# Reshaping a nanobody against phenol hydroxylase

The target is phenol hydroxylase from Pseudomonadota.

Target sequence: MTAGDAGKPSFDPRQCFVRVTQVRADGFIEFEFAVGDPLLSVDLILPAAAYREFCATNGAVQIPSVSR

Starting nanobody, numbered sequentially rather than by an antibody scheme: QVQLQESGGGLVQAGGSLRLSCTYSGQTSSILIMGWFRQAPGKERETVATIANIGGRTQYADAVKGRFTISRDNAKDTVYLEMNSLKPEDTAVYYCASLDLPLLLRHELNWGQGTQVTVSS

Here is the predicted structure of the unmutated complex.
Amino acid sequence: MTAGDAGKPSFDPRQCFVRVTQVRADGFIEFEFAVGDPLLSVDLILPAAAYREFCATNGAVQIPSVSR
Amino acid sequence: QVQLQESGGGLVQAGGSLRLSCTYSGQTSSILIMGWFRQAPGKERETVATIANIGGRTQYADAVKGRFTISRDNAKDTVYLEMNSLKPEDTAVYYCASLDLPLLLRHELNWGQGTQVTVSS
């Protein structure tokens, strides 16, 4: 098996990710949530405490907001 | 739970077009995102296109950009994948799936049973 066939991300629903897009002054966190593949992302908004519980409960890996 | 039923697969010549349909029913207000996925023989399942329930934002895999269009008709509880300029490498079983709020903690998608698309040269 060559690396060329496995070069693109495969769908793995056991992995999920969050990327914070804005911390609002009113205490809400805007973020992207991806399950299995970065293309499968949805924009969500939660109060900060609920955001923390969401991440902990889901084992979500935080992704930096920019590619740097 | 949400139930998903795909239709519209078949055999088509290269350069041809096909439209897949996915009807959804059940607790549909819990759907966060819907998408089309595909799996070719010997390959892993891959994301083709997604559409967010709120806002309707669409995203596409690079391999299908400009050729495929995902859309949703809420009056018919149906998500479509319009496939144009089909190539033999698009041959796969195509699955409809939803990311539903009740399944979120299980890191699961709700999957349809799949529909075969075969593109002949």
């Amino acid at each position: 098996m060559t690396a060329g066939d496995a070069g693109k991300p495969s769908f793995d629903p056991r992995q999920c990710f969050v990327r914070v897009t804005q911390v609002r002054a009113d205490g809400f966190i805007e973020f992207e949530f991806a399950v299995g593949d970065p293309l499968l992302s949805v924009d969500l908004i939660l109060p900060a405490a609920a955001y923390r519980e969401f991440c902990a409960t889901n084992g979500a890996v935080q992704i930096p907001s920019v590619s740097r | 739970q949400v139930q998903l039923q795909e239709s519209g697969g078949g055999l088509v010549q290269a350069g041809g077009s096909l439209r897949l349909s996915c009807t959804y029913s059940g607790q549909t207000s819990s759907i966060l995102i819907m998408g089309w996925f595909r799996q070719a023989p010997g390959k892993e399942r891959e994301t083709v296109a997604t559409i967010a329930n709120i806002g309707g934002r669409t995203q596409y895999a690079d391999a299908v950009k400009g050729r495929f269009t995902i859309s949703r008709d809420n009056a018919k509880d149906t998500v479509y994948l319009e496939m144009n300029s089909l190539k033999p490498e698009d041959t796969a079983v195509y699955y409809c799936a939803s990311l539903d709020l009740p399944l979120l903690l299980r890191h699961e998608l709700n999957w349809g049973q799949g529909t075969q698309v075969t593109v002949s040269s």

Every structure and outcome here is a computed prediction, not a laboratory measurement.

## The binder's loops and the target's Leu39–Leu40 segment

The first variant has methionine in place of Asn53, a CDR2 residue with no lasting contact with the target. It is predicted to bind about as strongly as the parent, meaning the best design so far. Methionine finds no partner either, which probably explains the indifference, and the change is dropped.

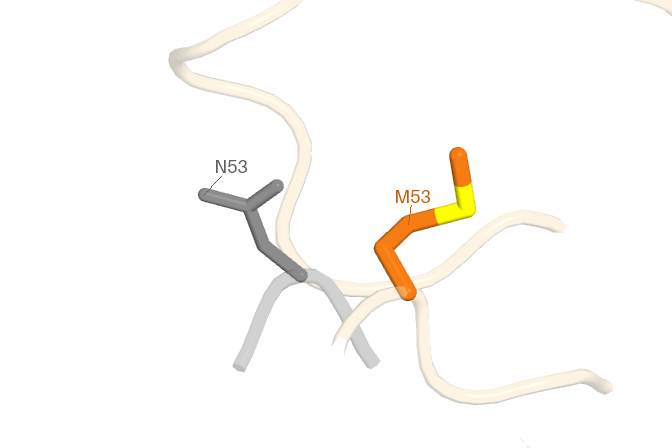
Methionine (orange) in place of Asn53 (gray), with no target residue, otherwise blue, near enough to draw. The close-ups each come from a single predicted structure, whose polar contacts are dashed; the description keeps to bonds found in a majority of the models.

Next come tyrosine in place of Leu32 in CDR1, and tryptophan in place of Leu99 and threonine in place of Leu104 in CDR3. The first two leucines graze target Val42 and Val35 respectively, while Leu104 rests on target Phe33. The predicted verdict is an impaired binder, and the parent stays. The variant cannot be placed reliably; the new rings may crowd the interface, but no single change can be blamed.

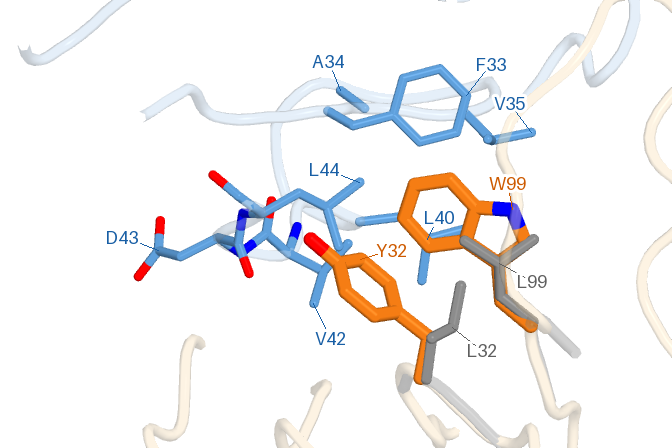
Tryptophan in place of Leu99 and tyrosine in place of Leu32, overlaid on the parent's pose near target Phe33, Val35 and Val42.

Another variant combines serine in place of Ile33 (CDR1), isoleucine in place of Thr50 (CDR2) and tryptophan in place of Leu109 (CDR3). All three original residues touch target Leu40; Thr50 also hydrogen-bonds to the target's Leu39 backbone, and Leu109 meets target Phe11. The changes loosen the modelled hold and are discarded. No dependable pose emerges, though disturbed packing around Leu40 is a reasonable suspicion.

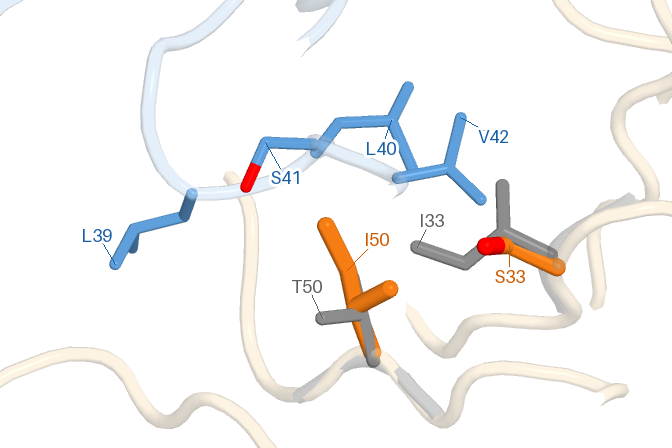
Serine in place of Ile33 and isoleucine in place of Thr50, overlaid on the parent's pose beside target Leu39 through Val42.

With leucine in place of Asn53, the CDR2 residue that lacks a target partner, predicted binding is about as strong as the parent's. Like methionine, leucine engages nothing, so a greasier side chain seems to offer little here. Asparagine stays.

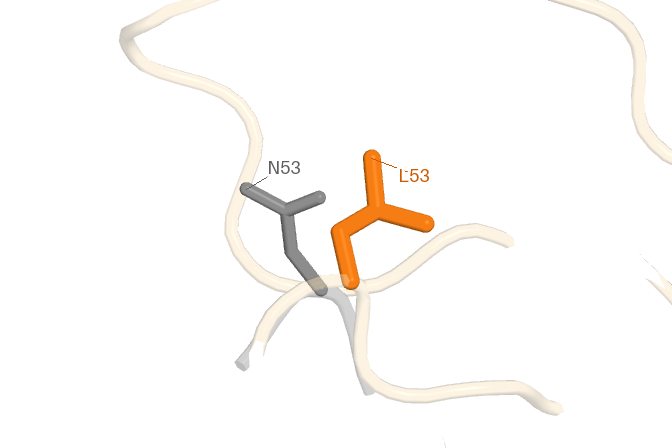
Leucine in place of Asn53, with the parent overlaid on the variant's pose and no target residue within drawing range.

Glutamate in place of Thr50 and leucine in place of Gln59 alter two CDR2 residues that hydrogen-bond to the target's Leu39 backbone; Gln59 also bonds to target Ser41. The computed verdict is a weaker binder, so neither is kept. The pose is uncertain, but neither replacement normally donates a side-chain hydrogen bond, which could matter against exposed backbone.

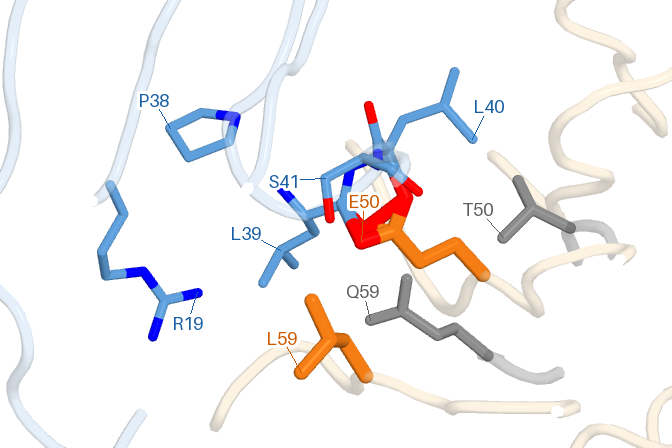
Glutamate in place of Thr50 and leucine in place of Gln59, near target Pro38, Leu39, Leu40 and Ser41.

In CDR3, tryptophan in place of Leu105 accompanies arginine in place of Leu109. Leu105 only brushes target Asn58, whereas Leu109 lies against target Phe11 and Leu40. The pair leaves the predicted grip looser, and the parent stands. The new contacts cannot be assigned; a charge on that hydrophobic patch could be costly, as could the tryptophan's bulk.

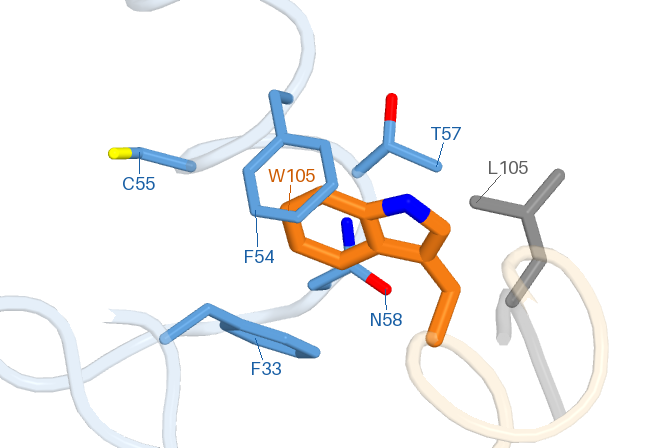
Tryptophan in place of Leu105, overlaid on the parent's pose near target Phe33, Phe54, Thr57 and Asn58.

Lysine in place of Thr50 and proline in place of Leu109 again replace two neighbours of target Leu40. This variant is expected to bind less strongly than the parent and is set aside. Its placement is unresolved. Lysine may be too long for threonine's niche, and proline may distort the end of CDR3.

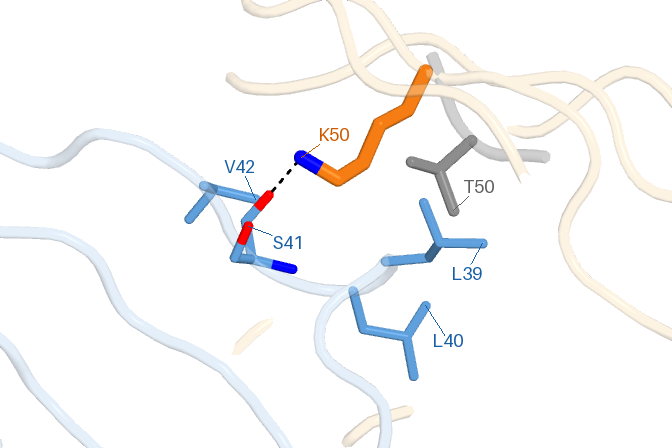
Lysine in place of Thr50, beside target Leu39, Leu40, Ser41 and Val42.

## CDR3 and the surface around target Phe33 and Asn58

Aspartate in place of Leu99 changes a side chain that just reaches target Val35. The prediction is a roughly equivalent binder, and leucine remains. So light a contact may be cheap to lose, although without a trustworthy pose I would not conclude that the charge is comfortably housed.

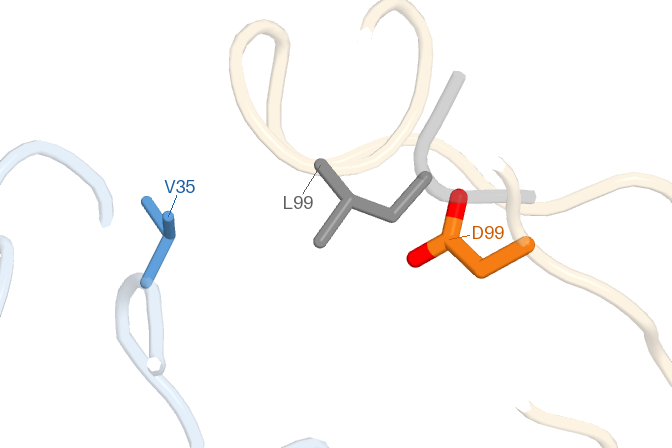
Aspartate in place of Leu99, near target Val35.

Valine in place of Leu104 shortens the residue lying on target Phe33. It leaves the modelled hold about as it was and is not adopted. Valine still meets Phe33, but the binder shifts. Its Gln59 gains a hydrogen bond to the target's Ser41 backbone, while its framework residues Phe37 and Trp111 leave target Phe11 and its His107 loses a hydrogen bond to target Asn58. The contacts alone do not explain why this comes out even.

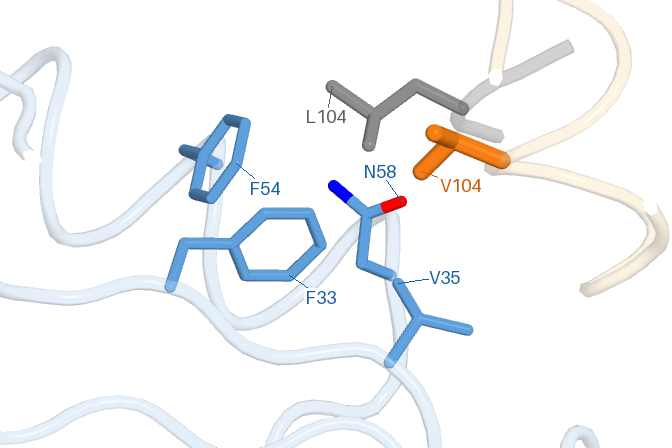
Valine in place of Leu104, among target Phe33, Val35, Phe54 and Asn58.

The next variant carries leucine in place of Thr50, which touches target Leu39 and Leu40, and tyrosine in place of Leu104, the neighbour of target Phe33. It is predicted to bind more weakly, so the parent is retained. No clear pose results; either the loss of threonine's hydroxyl or the extra bulk in CDR3 could be responsible.

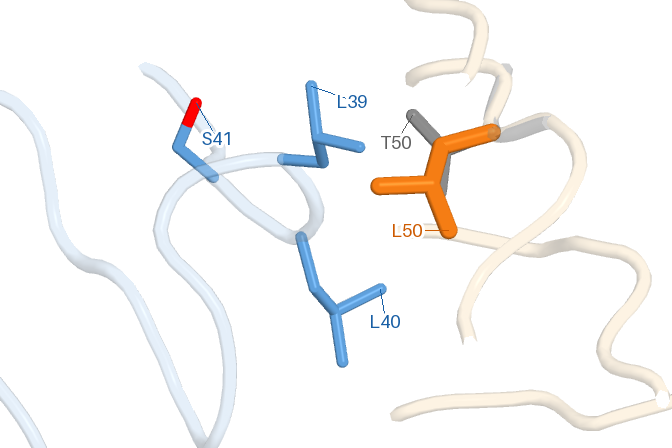
Leucine in place of Thr50, overlaid on the parent's pose beside target Leu39, Leu40 and Ser41.

Glutamine in place of Thr50 comes with asparagine in place of His107. The threonine bonds to the target's Leu39 backbone, and the histidine sits against target Cys16 and Asn58, hydrogen-bonding to the latter. The computed verdict is an impaired binder, and both changes are dropped. The geometry is uncertain, but polarity alone seems insufficient at one or both sites; reach and shape probably count too.

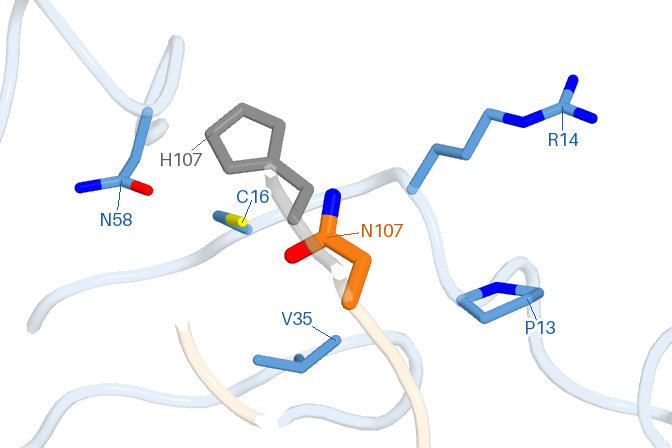
Asparagine in place of His107, near target Pro13, Arg14, Cys16 and Asn58.

Valine in place of Leu99 and arginine in place of His107 alter the light touch on target Val35 and the contacts with target Cys16 and Asn58. Together they leave the predicted hold much as it was, and the parent stays. With no reliable pose, I cannot tell whether both changes are neutral or one offsets the other.

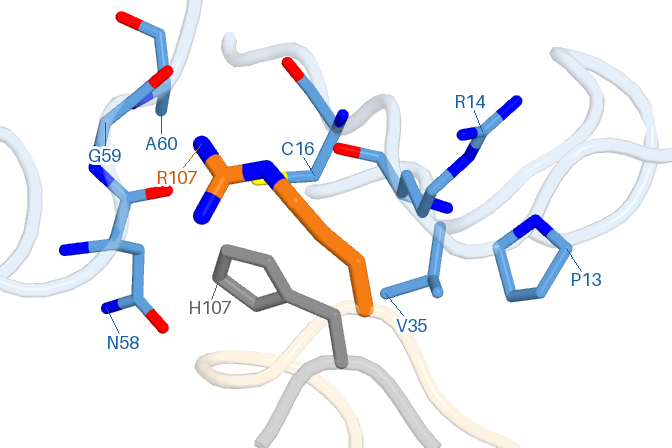
Arginine in place of His107, overlaid on the parent's pose near target Pro13, Arg14, Cys16 and Asn58.

Glycine in place of Leu104 and glycine in place of Leu105 remove the side chains that lean on target Phe33 and brush target Asn58. This variant is predicted to bind far more strongly and becomes the parent. Gly104 has no steady partner, and Gly105 only skims target Thr57 and Asn58. However, the pose shifts, bringing binder Leu32 and His107 onto target Phe33, and binder Leu101 onto Phe54 in a target helix. My reading is that a slimmer, more flexible loop lets its neighbours settle onto these rings, though neither glycine can be credited separately.

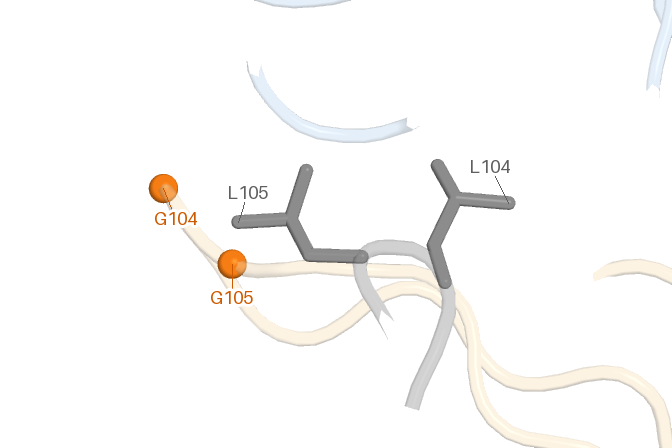
Glycines in place of Leu104 and Leu105, with the earlier binder overlaid on the variant's pose and no target residue close enough to draw.

On this background comes arginine in place of His107, alone. The histidine now touches target Cys16, Phe33 and Val35, and hydrogen-bonds to the target's Pro13 backbone and to Asn58. The predicted verdict is an improved binder, and the change is carried forward. Arginine stays against Cys16 and Phe33 while bonding to the backbones of target Pro13, Arg14 and Asn58. Nearby, binder Gly105 gains a backbone hydrogen bond to Asn58, and binder Arg106 meets target Thr57. A long side chain rich in donors plausibly suits these backbone carbonyls. Its earlier lack of benefit may reflect the leucine-bearing loop or the accompanying valine.

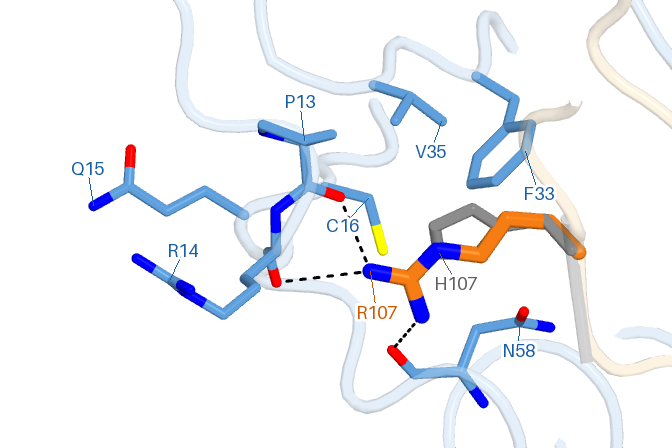
Arginine in place of His107, among target Pro13, Arg14, Cys16, Phe33 and Asn58.

## The target's Phe11 patch and Ser41–Asp43 strand

Tyrosine in place of Leu109 changes a residue nestled among target Phe11, Pro13 and Leu40. It leaves the modelled hold far looser, so leucine stays. Tyrosine keeps Phe11 and reaches target Val35 but gives up Pro13 and Leu40. Binder Thr50 and Leu99 also lose Leu40, and binder Gln59 loses its hydrogen bond to target Ser41. The larger ring seems to unsettle packing well beyond its own site.

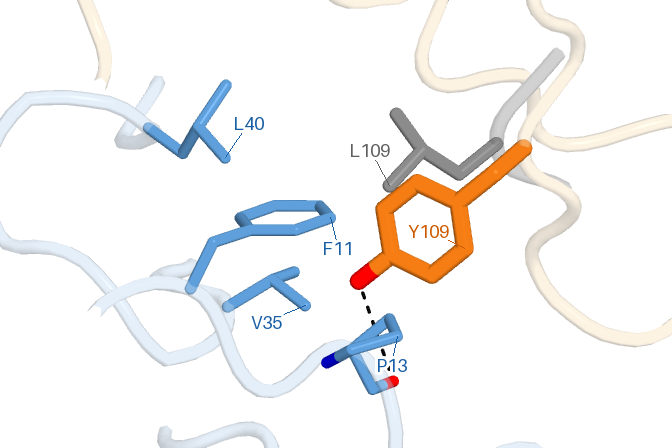
Tyrosine in place of Leu109, among target Phe11, Pro13, Val35 and Leu40.

Leucine in place of Arg57 is paired with aspartate in place of Leu109. Arg57, in CDR2, hydrogen-bonds to target Ser41 and forms a salt bridge with target Asp43, while Leu109 fills the hydrophobic site just described. Predicted binding is far weaker than the parent's, and the variant is discarded. It has no convincing pose; losing the salt bridge and burying a carboxylate are both plausible costs.

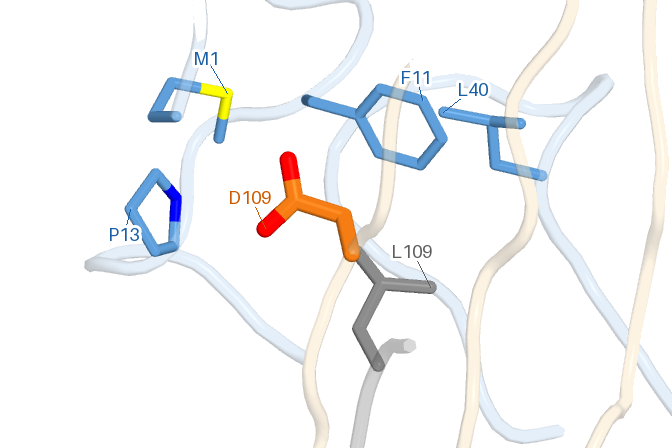
Aspartate in place of Leu109, near target Phe11, Pro13 and Leu40.

Alanine in place of Ile33, arginine in place of Ala52 and valine in place of Asp100 make one change in each CDR. Ile33 lies along target Leu40, Ser41 and Val42, Ala52 just reaches Val42, and Asp100 has no stable target contact. The computed verdict is an improved binder, and all three are kept. Arg52 forms salt bridges with target Glu32 and Asp43, bonds to the side chain and backbone of Ser41, and rests on Val42. Ala33 touches the target only lightly, and Val100 finds no partner.

Elsewhere, binder Arg45 gains a main-chain hydrogen bond with target Phe11, while binder Arg57 releases Ser41 and binder Leu109 releases Leu40. The charge pairing of Arg52 is the tempting explanation, perhaps with Ala33 making room, but no variant separates these changes.

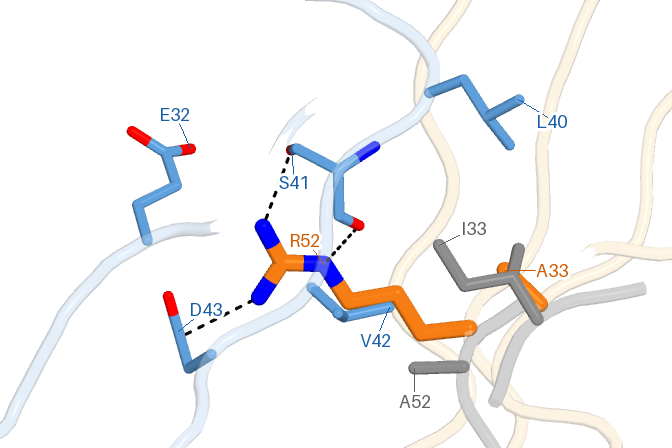
Arginine in place of Ala52 and alanine in place of Ile33, near target Glu32, Ser41, Val42 and Asp43.

## The whole interface

The best design carries Ala33, Arg52, Val100, Gly104, Gly105 and Arg107. It is predicted to bind far more strongly than the starting nanobody, and its interface is modelled with confidence.

Final sequence: QVQLQESGGGLVQAGGSLRLSCTYSGQTSSILAMGWFRQAPGKERETVATIRNIGGRTQYADAVKGRFTISRDNAKDTVYLEMNSLKPEDTAVYYCASLVLPLGGRRELNWGQGTQVTVSS

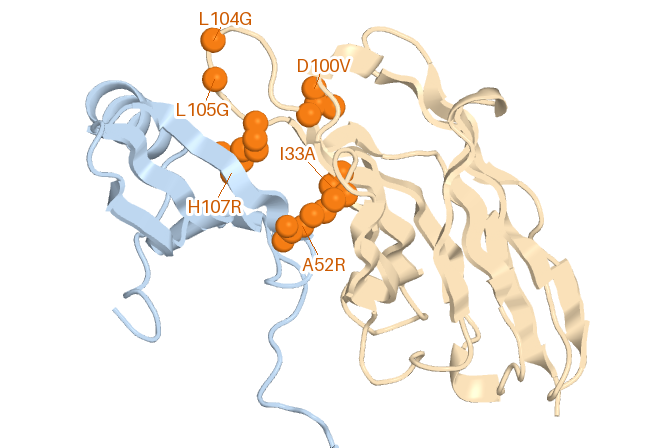
The final complex, with the target pale blue, the binder pale orange and side chains that differ from the start as orange spheres.

The predictions favor hydrophobic cover for the target's nonpolar patches: binder Phe37, Leu109 and Trp111 on target Phe11, binder Leu99 on target Val35 and Leu40, binder Leu32 on target Val42, and binder Leu101 on target Phe54. Beside these, they favor neutral hydrogen-bonding residues, with binder Thr50 and Gln59 holding the target's Leu39 backbone.

Arginine appears to suit two binder sites. At 52, tested only alongside Ala33 and Val100, it faces the target's acidic Glu32 and Asp43. At 107 it reaches the backbone of target Pro13, Arg14 and Asn58, with a benefit seen once 104 and 105 are glycine. That glycine pair gives the largest predicted gain, apparently by letting other residues make the contacts.

The predictions argue against aromatic, charged or proline replacements for binder Leu109, although only tyrosine is tested alone. They also discourage replacing Thr50 or putting large rings at 104 and 105, with the caution that those changes always come with others. Extra hydrophobicity at binder position 53, away from the target, brings no predicted benefit.